Designing an antibody against a DUF7683 protein

The target is a DUF7683 domain-containing protein from Bacteroidota: MNIVREIVAYQKEGDKFIDSVEIDLSIEKLIEILNVNIEDDPGVYLVYEIDKKQFFKLLELAPELSKINFDEGAIYYECSEIK

The starting binder is an antibody Fv, with VH and VL each numbered sequentially: VH: QVQLVQSGAEVKKPGASVKVSCKASGYNFRHHEISWVRQAPGQGLEWMGVIDYDGDTAYAQKLQGRVTMTTDTSTSTAYMELRSLRSDDTAVYYCARLMRSRRGVWGQGTTVTVSS VL: DIQMTQSPSSLSASVGDRVTITCRASEDIYKFLSWYQQKPGKAPKLLIYAADKLKTGVPSRFSGSGSGTDFTLTISSLQPEDFATYYCQQFYDLVTFGQGTKLEIK

Modelled complex:
């Protein structure tokens, strides 16, 4: 089962896609950074809106996120689970 | 803005096939799956299946063997073909993004009428 | 196959009423549930994602709650434009819709 985890930027108005970056972080790191309630989402499959503090923590672990301009969009963590 | 635009209405006879298109715009087609859902007159929503960006599919068991879903990534278009049509296949057919999405994007619907 | 059962199948209510609609999953789907509103002749419209998160632009009188197998959609003060059919949808294992709840004006 291939799981694709991404940080995605959308326009703040109208929700138009801007860009995305695939990330490869452990579930443990994602739970910590995204403040996941493990009773509700132990595999971190749900969508989470990313604030600036969270974005910079993710950027420290995944430098490829420098492609995304945090201030130009609404930033989300999204997971694509493909069976 | 994210849009799914579907092909026009179809009228078919029993035994024929129909192929409905769904063109996506305003997002990266390679990031997201497309589901197909139908709704017979006066009835609820029935999920038909899904195709992901790699072309991998899963179909509702009721339709297995009669449905084929494909994509053309060069045109950002998904297709659903339903074969061996019966009168109870008369429905509005939707393409939609239903999995893990906060967007809830649906096409406008395509009416398929199957009558003898 | 995950079955989704909505209650009630139909409901009559007046403007200003508080309305609750429930959805039960046949197995644990955690918070992998969406709520949709559909008006005649139109495609469904997303209201709530991830069980309790309001889609941008949806009025705050709508709210969702629940986790696991039991979920609720609440409209805190019913408005004329809220008369529609409502569906829950799981996305934990493929997709299944509830049978729908038709909300009619009293």
């Amino acid at each position: 089962m291939n799981i694709v985890r991404e940080i995605v930027a959308y326009q703040k108005e109208g929700d138009k896609f801007i860009d995305s970056v695939e990330i490869d972080l452990s579930i443990e790191k994602l739970i910590e950074i995204l403040n996941v309630n493990i009773e509700d989402d132990p595999g971190v499959y749900l969508v989470y809106e990313i604030d600036k503090k969270q974005f910079f923590k993710l950027l420290e672990l995944a430098p490829e996120l420098s492609k995304i301009n945090f201030d130009e969009g609404a930033i989300y963590y999204e997971c694509s689970e493909i069976k | 803005q994210v849009q799914l635009v579907q092909s026009g209405a179809e009228v078919k006879k029993p035994g024929a096939s129909v192929k409905v298109s769904c063109k996506a715009s305003g997002y990266n087609f390679r990031h997201h799956e497309i589901s197909w859902v139908r709704q017979a007159p006066g009835q609820g929503l029935e999920w038909m299946g899904v195709i992901d960006y790699d072309g991998d599919t899963a179909y509702a068991q009721k339709l297995q063997g009669r449905v084929t879903m494909t994509t053309d990534t060069s045109t950002s278009t998904a297709y659903m073909e339903l074969r061996s049509l019966r009168s109870d296949d008369t429905a509005v057919y939707y393409c939609a993004r239903l999995m893990r999405s906060r967007r809830g994007v649906w096409g406008q619907g395509t009416t398929v009428t199957v009558s003898s | 196959d995950i079955q989704m059962t909505q209650s009630p199948s139909s409901l009559s209510a007046s403007v200003g009423d508080r309305v609750t609609i429930t959805c039960r999953a046949s197995e644990d789907i955690y918070k992998f549930l969406s709520w949709y509103q559909q008006k005649p002749g139109k495609a469904p419209k997303l209201l709530i994602y991830a069980a309790d998160k309001l889609k941008t632009g949806v009025p705050s009188r709508f709210s969702g709650s629940g986790s696991g197998t039991d979920f609720t959609l609440t409209i805190s003060s019913l408005q004329p434009e809220d008369f529609a059919t409502y569906y829950c949808q799981q996305f934990y294992d493929l997709v299944t819709f509830g049978q729908g709840t038709k909300l009619e004006i009293k």

All the structures and binding effects described here are computed predictions, and none has been measured.

Round 1 puts tyrosine in place of VL Phe32, which rests against the target's Tyr45 and Leu46. The predicted effect on binding is favorable, and this design becomes the current lead. Tyrosine keeps both contacts, adds packing against target Asp41 and Pro42, and hydrogen bonds to Asp41 and the Gly43 backbone. The added hydroxyl probably accounts for the gain, giving the loop's polar groups a partner while the ring still covers its greasy side chains.

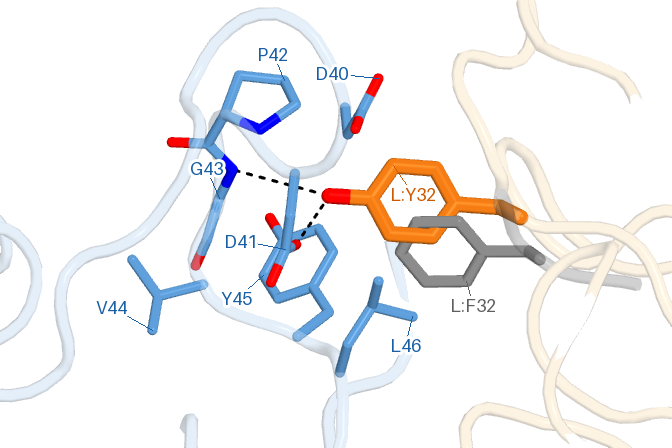
Tyrosine (orange) in place of VL Phe32 (gray), with the target loop from Asp40 to Leu46 in blue. These views use one predicted model apiece and draw its polar contacts as dashes; some don't hold up in repeat predictions, and the text doesn't count them.

Round 2 tries phenylalanine in place of both VL Tyr30, which lies against target Asp40 and Pro42, and VL Tyr32, which bonds to Asp41 and Gly43. With these swaps, the binder is predicted to fall far below the current lead. No reliable bound structure emerges. The variant differs from the starting design only at VL position 30, which suggests that this hydroxyl matters too.

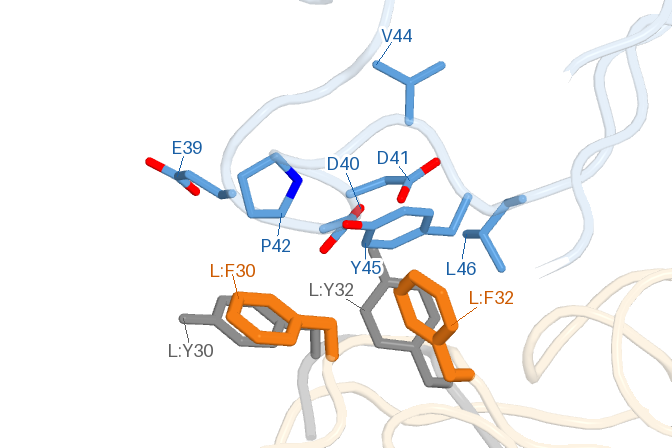
Phenylalanine in place of VL Tyr30 and Tyr32, near target Asp40, Asp41, Pro42 and Tyr45.

Round 3 puts histidine in place of VH Arg102, which touches target Val47. Against the current lead, predicted binding is about equivalent, so arginine stays. Histidine contacts target Tyr10, Val47 and Tyr76 and hydrogen bonds to Glu78, while VH Arg103 loses its bond to Tyr10. The gains and losses may simply cancel.

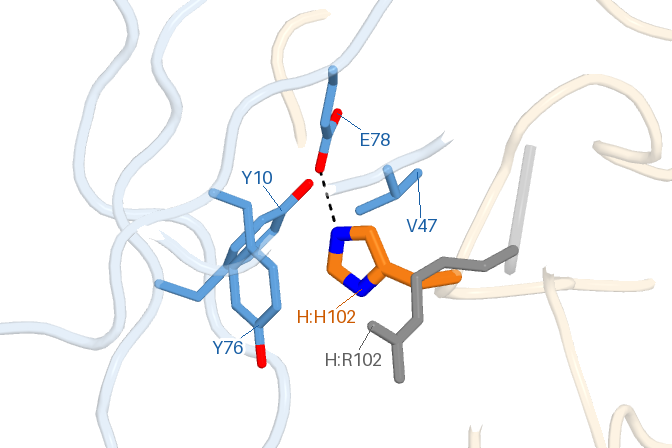
Histidine in place of VH Arg102, among target Tyr10, Val47, Tyr76 and Glu78.

Round 4 combines methionine in place of VH Arg100 with lysine in place of VH Arg103. The first arginine touches target Tyr45 and bonds to the Glu81 backbone, and the second bonds to Tyr10 and forms a salt bridge with Asp15. The predicted outcome is essentially no change in affinity, and neither swap is kept. Methionine lies along target Tyr45 and Cys79 through Ile82, and lysine retains only the salt bridge. Broader packing may make up for the missing hydrogen bonds.

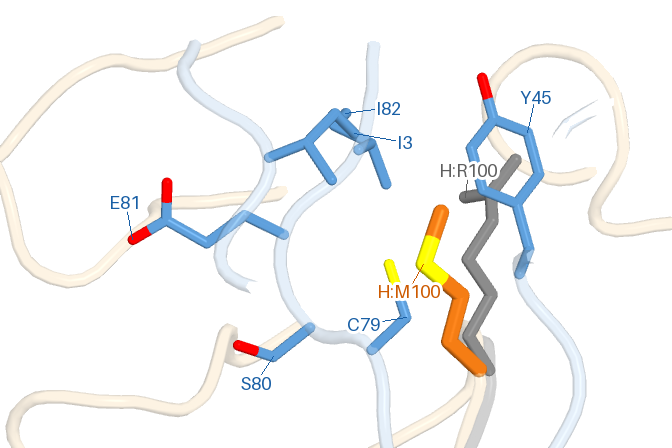
Methionine in place of VH Arg100, beside target Tyr45 and Cys79 through Ile82.

Round 5 puts phenylalanine in place of VL Tyr30 and threonine in place of VL Tyr32. Between them, the tyrosines cover much of the target loop from Asp40 to Leu46. The computed verdict is strongly unfavorable, and the current lead stands. The binder cannot be placed with confidence. Threonine is probably too short to do a tyrosine's job, though the other swap may share the blame.

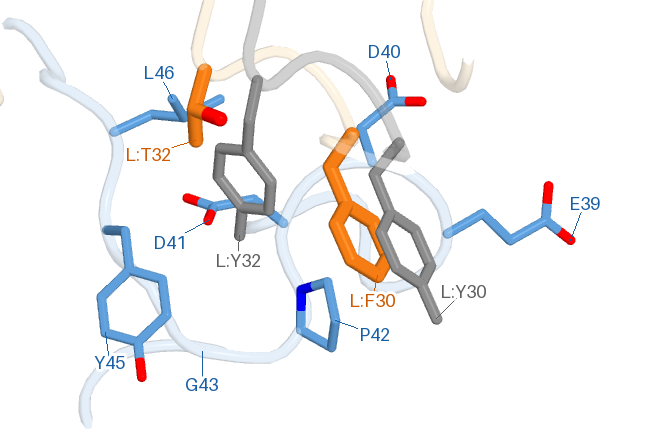
Phenylalanine in place of VL Tyr30 and threonine in place of VL Tyr32, near target Asp40, Asp41, Pro42 and Tyr45.

Round 6 tries glutamate in place of VH Asp52, which grazes target Met1, and isoleucine in place of VL Tyr49, a framework residue resting on target Leu46 and Val47. With this pair, the binder is expected to underperform the current lead, so both are dropped. Glutamate reaches target Ile82, but isoleucine makes no lasting contact, and hydrogen bonds to target Tyr10 and Gly43 disappear elsewhere. Uncovering the hydrophobic patch is a plausible cost, although the swaps are not tested separately.

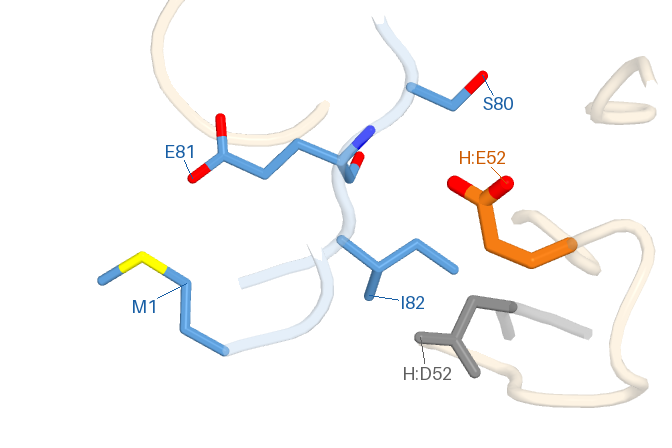
Glutamate in place of VH Asp52, with target Met1, Ser80, Glu81 and Ile82.

Round 7 puts tyrosine in place of VL Lys31 and asparagine in place of VL Lys53. Lys31 holds target Asp40 through a salt bridge and a backbone hydrogen bond, while Lys53 has no consistent partner. Next to the current lead, predicted binding is far weaker, and the pair is discarded. There is no dependable structure to inspect, but removing positive charge near an acidic loop is a likely cause.

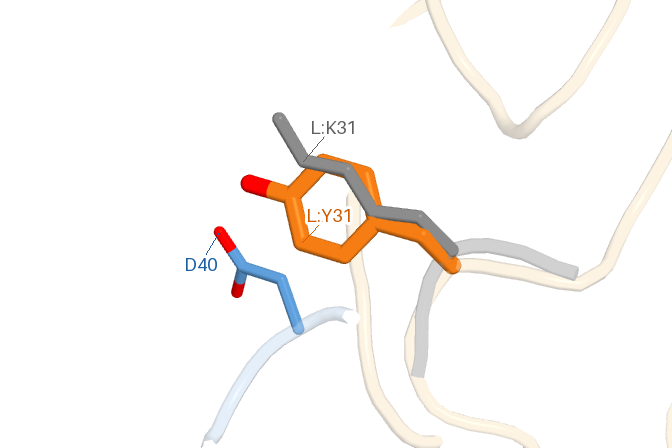
Tyrosine in place of VL Lys31, beside target Asp40.

Round 8 brings leucine in place of VH Arg103, the partner of target Tyr10 and Asp15, and glutamate in place of VL Tyr32, which bonds to target Asp41 and Gly43. The prediction is a large loss of affinity, leaving the current lead unchanged. The binding geometry is uncertain. Glutamate could be repelled by target Asp40 and Asp41, and leucine cannot form a salt bridge, but this round alone cannot separate those effects.

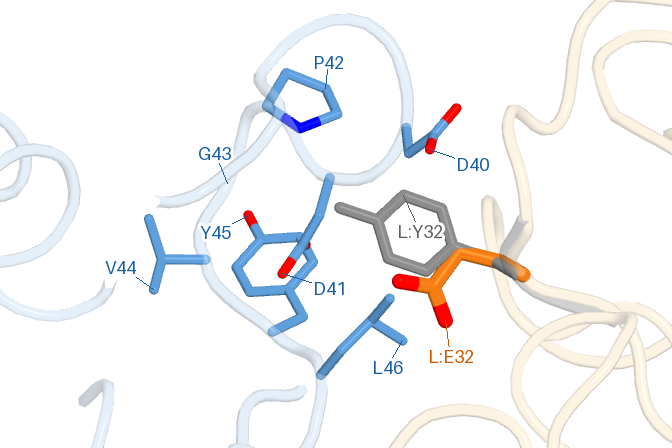
Glutamate in place of VL Tyr32, overlaid on the earlier design's pose beside target Asp40 through Leu46.

Round 9 tests histidine in place of VH Tyr27, which brushes target Phe17, with tryptophan in place of VL Tyr32, which sits on the target's Asp41 loop. The predicted effect is strongly unfavorable, and neither swap carries forward. No convincing complex is modelled. Tryptophan is bulkier than tyrosine and lacks its hydroxyl, so it may fit the loop poorly despite being aromatic.

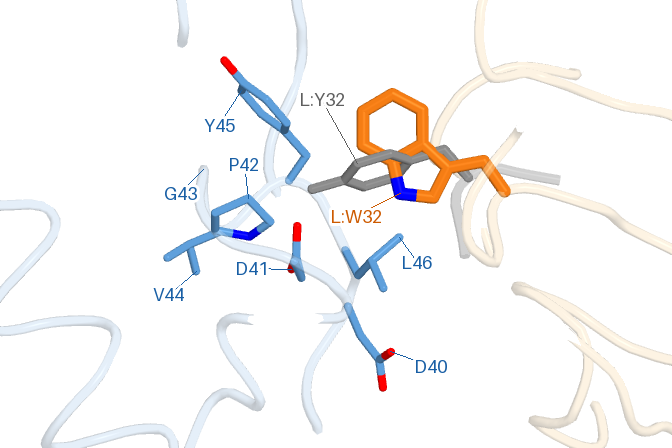
Tryptophan in place of VL Tyr32, with target Asp40 through Leu46.

Round 10 puts phenylalanine in place of VL Tyr49 and tyrosine in place of VL Phe91. Both original rings press on target Leu46, and Tyr49 also meets Val47. So modified, the binder is predicted to trail the current lead and is set aside. Phe49 keeps only the Val47 contact, and Tyr91 just skims Leu46. A looser hold on that leucine probably contributes, whichever swap is responsible.

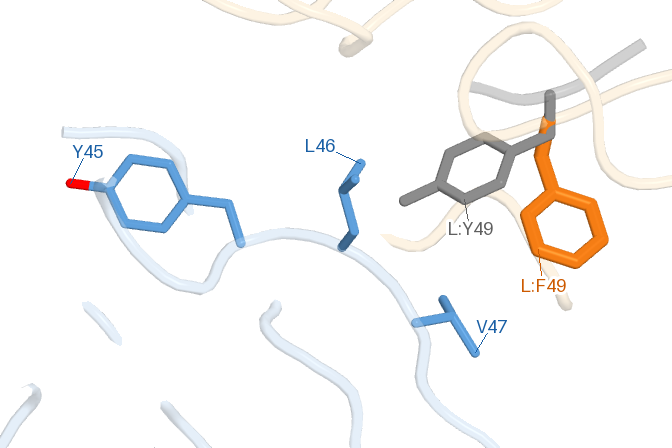
Phenylalanine in place of VL Tyr49, near target Tyr45, Leu46 and Val47.

Round 11 pairs alanine in place of VH Ile51, which has no regular target contact, with valine in place of VL Tyr32, which both bonds to and covers the target's Asp41 loop. Compared with the current lead, modelled binding is far weaker, so both are dropped. The new contacts cannot be assigned reliably. Valine offers neither ring nor hydroxyl, a likely handicap, though alanine could also disturb packing within VH.

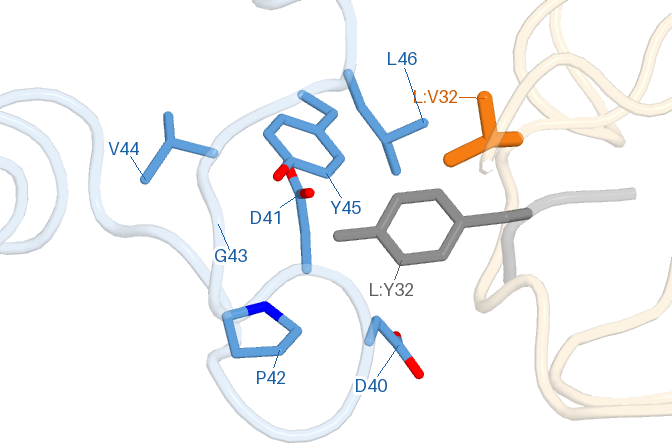
Valine in place of VL Tyr32, with target Asp40 through Leu46.

Round 12 puts threonine in place of VH Asn28, which leans on target Phe17, and arginine in place of VL Tyr32, whose partners include target Asp41, Tyr45 and Leu46. The predicted outcome is a large loss of affinity, and the current lead stays. No clear binding arrangement is found. Positive charge might seem suited to an acidic loop, but shape may matter more at this spot, with the caveat that the VH swap is not tested alone.

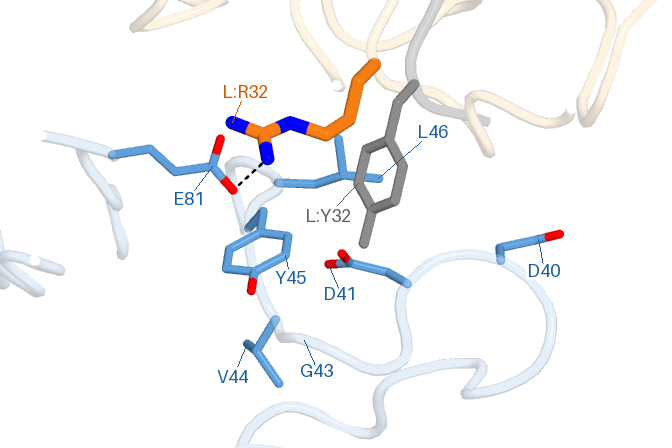
Arginine in place of VL Tyr32, near target Asp40, Asp41, Tyr45, Leu46 and Glu81.

Round 13 tries arginine in place of VH His32, which has no stable target contact, and leucine in place of VH Arg103, which bonds to target Tyr10 and Asp15. The computed call is favorable, and both swaps enter the current lead. VH Arg32 forms salt bridges with target Glu6 and Glu78 and hydrogen bonds to Ser80, while leucine rests against Tyr10 and Asp15 without the polar bonds. The new salt bridges are a plausible source of the gain, though neither swap is isolated. Leucine's acceptance here also points toward the VL glutamate as the main problem in round 8.

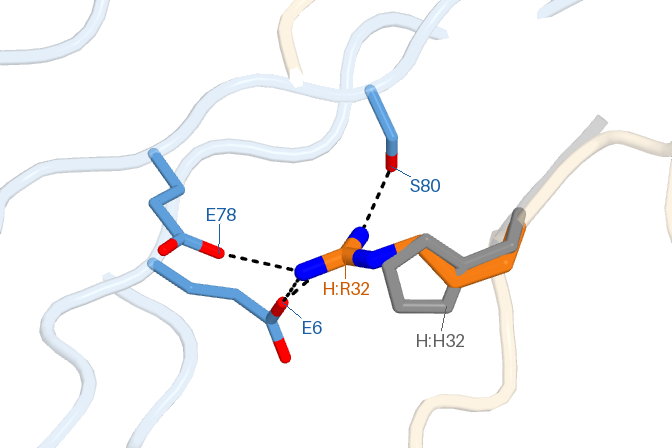
Arginine in place of VH His32, with target Glu6, Glu78 and Ser80.

Round 14 puts methionine in place of VH Arg102 and asparagine in place of VL Tyr32. The arginine now touches target Tyr10, Val47 and Tyr76 and pairs with Asp15, while the tyrosine holds Asp41, Tyr45 and Leu46. With these swaps, the binder is expected to underperform the current lead, and neither is kept. Methionine retains only the two target tyrosines, and asparagine scarcely reaches Leu46. VL Lys55 picks up a salt bridge to Asp15, apparently too little to offset the lost contacts.

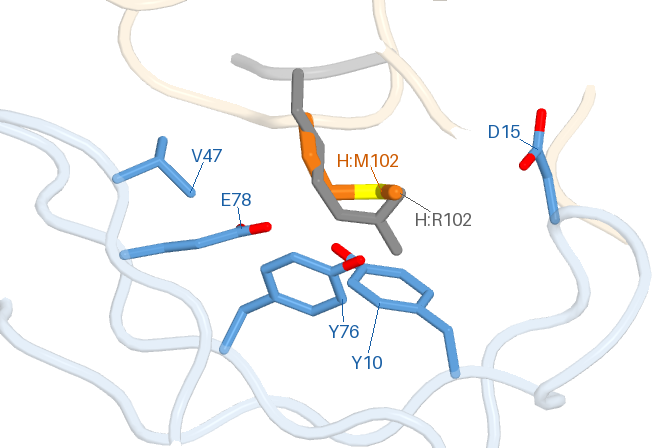
Methionine in place of VH Arg102, among target Tyr10, Asp15, Val47 and Tyr76.

Round 15 tests serine in place of VH Tyr27, which at this stage has no persistent target contact. Against the current lead, predicted binding is about the same, and tyrosine stays. Serine lightly brushes target Phe17. Elsewhere, VH Arg100 gains a bond to the target's Cys79 backbone and VH Arg32 lets go of Ser80. The ring at position 27 seems to contribute little.

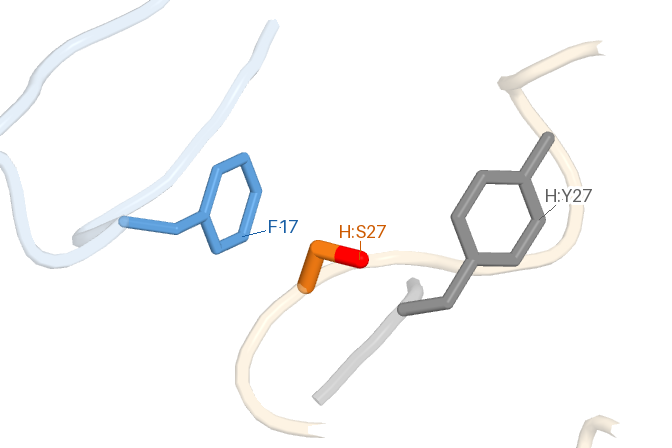
Serine in place of VH Tyr27, beside target Phe17.

Round 16 combines tryptophan in place of VH Tyr53 with threonine in place of VH Ser101. Neither original residue consistently meets the target. The predicted outcome is a gain of affinity, and both swaps join the current lead. Tryptophan settles against target Val4, threonine grazes Val47, and VH His31 gains a hydrogen bond to target Glu22. The larger ring may help by burying hydrophobic surface, but the credit belongs to the pair.

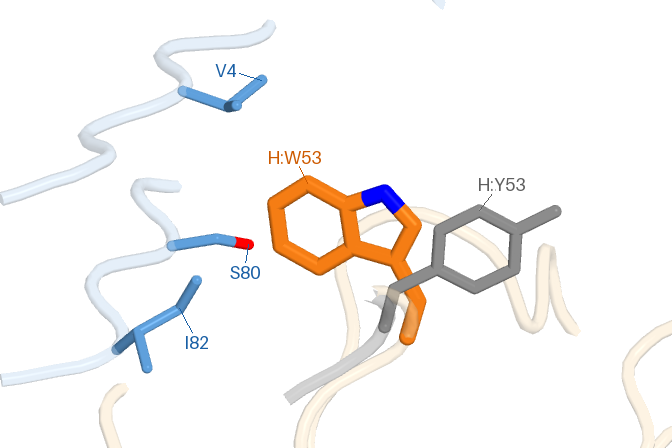
Tryptophan in place of VH Tyr53, near target Val4, Ser80 and Ile82.

The best design overall comes from round 16 and carries VL Tyr32 with VH Arg32, Trp53, Thr101 and Leu103. It is predicted to bind far better than the starting antibody, with moderate confidence in the modelled interface.

Its sequence is: VH: QVQLVQSGAEVKKPGASVKVSCKASGYNFRHREISWVRQAPGQGLEWMGVIDWDGDTAYAQKLQGRVTMTTDTSTSTAYMELRSLRSDDTAVYYCARLMRTRLGVWGQGTTVTVSS VL: DIQMTQSPSSLSASVGDRVTITCRASEDIYKYLSWYQQKPGKAPKLLIYAADKLKTGVPSRFSGSGSGTDFTLTISSLQPEDFATYYCQQFYDLVTFGQGTKLEIK

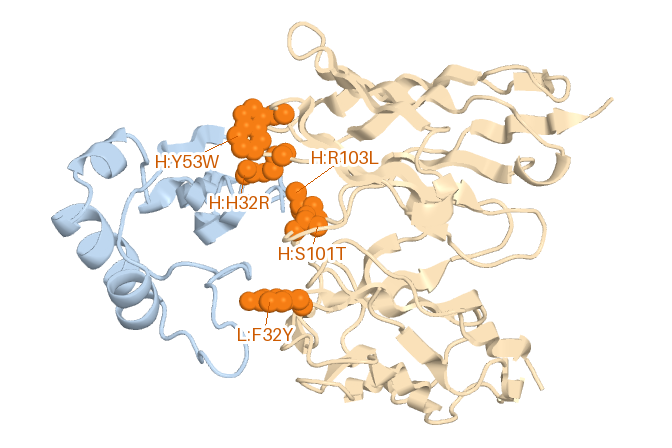
The final complex, with the target in pale blue, the binder in pale orange and the side chains that differ from the start as orange spheres.

On the target loop from Asp40 to Val47, the predictions favor aromatic rings backed by polar partners. Tyrosine is the best residue tried at VL position 32, where it bonds to Asp41 and covers Tyr45 and Leu46. VL Tyr30 and a positive VL Lys31 suit the region around Asp40, and VL Phe91 suits Leu46. It looks best to avoid replacing these or VL Tyr49, although those warnings come from paired swaps.

Across the target's strands, the predictions favor a long, positive side chain at VH position 32 for Glu6 and Glu78, alongside the hydrogen bonds of VH His31, and a large aromatic at VH position 53 for Val4. These gains come with VH Leu103 and Thr101 respectively, so the pairs are best kept together. VH positions 27, 100, 102 and 103 each accept some substitution. Overall, the predictions favor preserving the VL hold on the loop while extending idle VH positions toward the strands.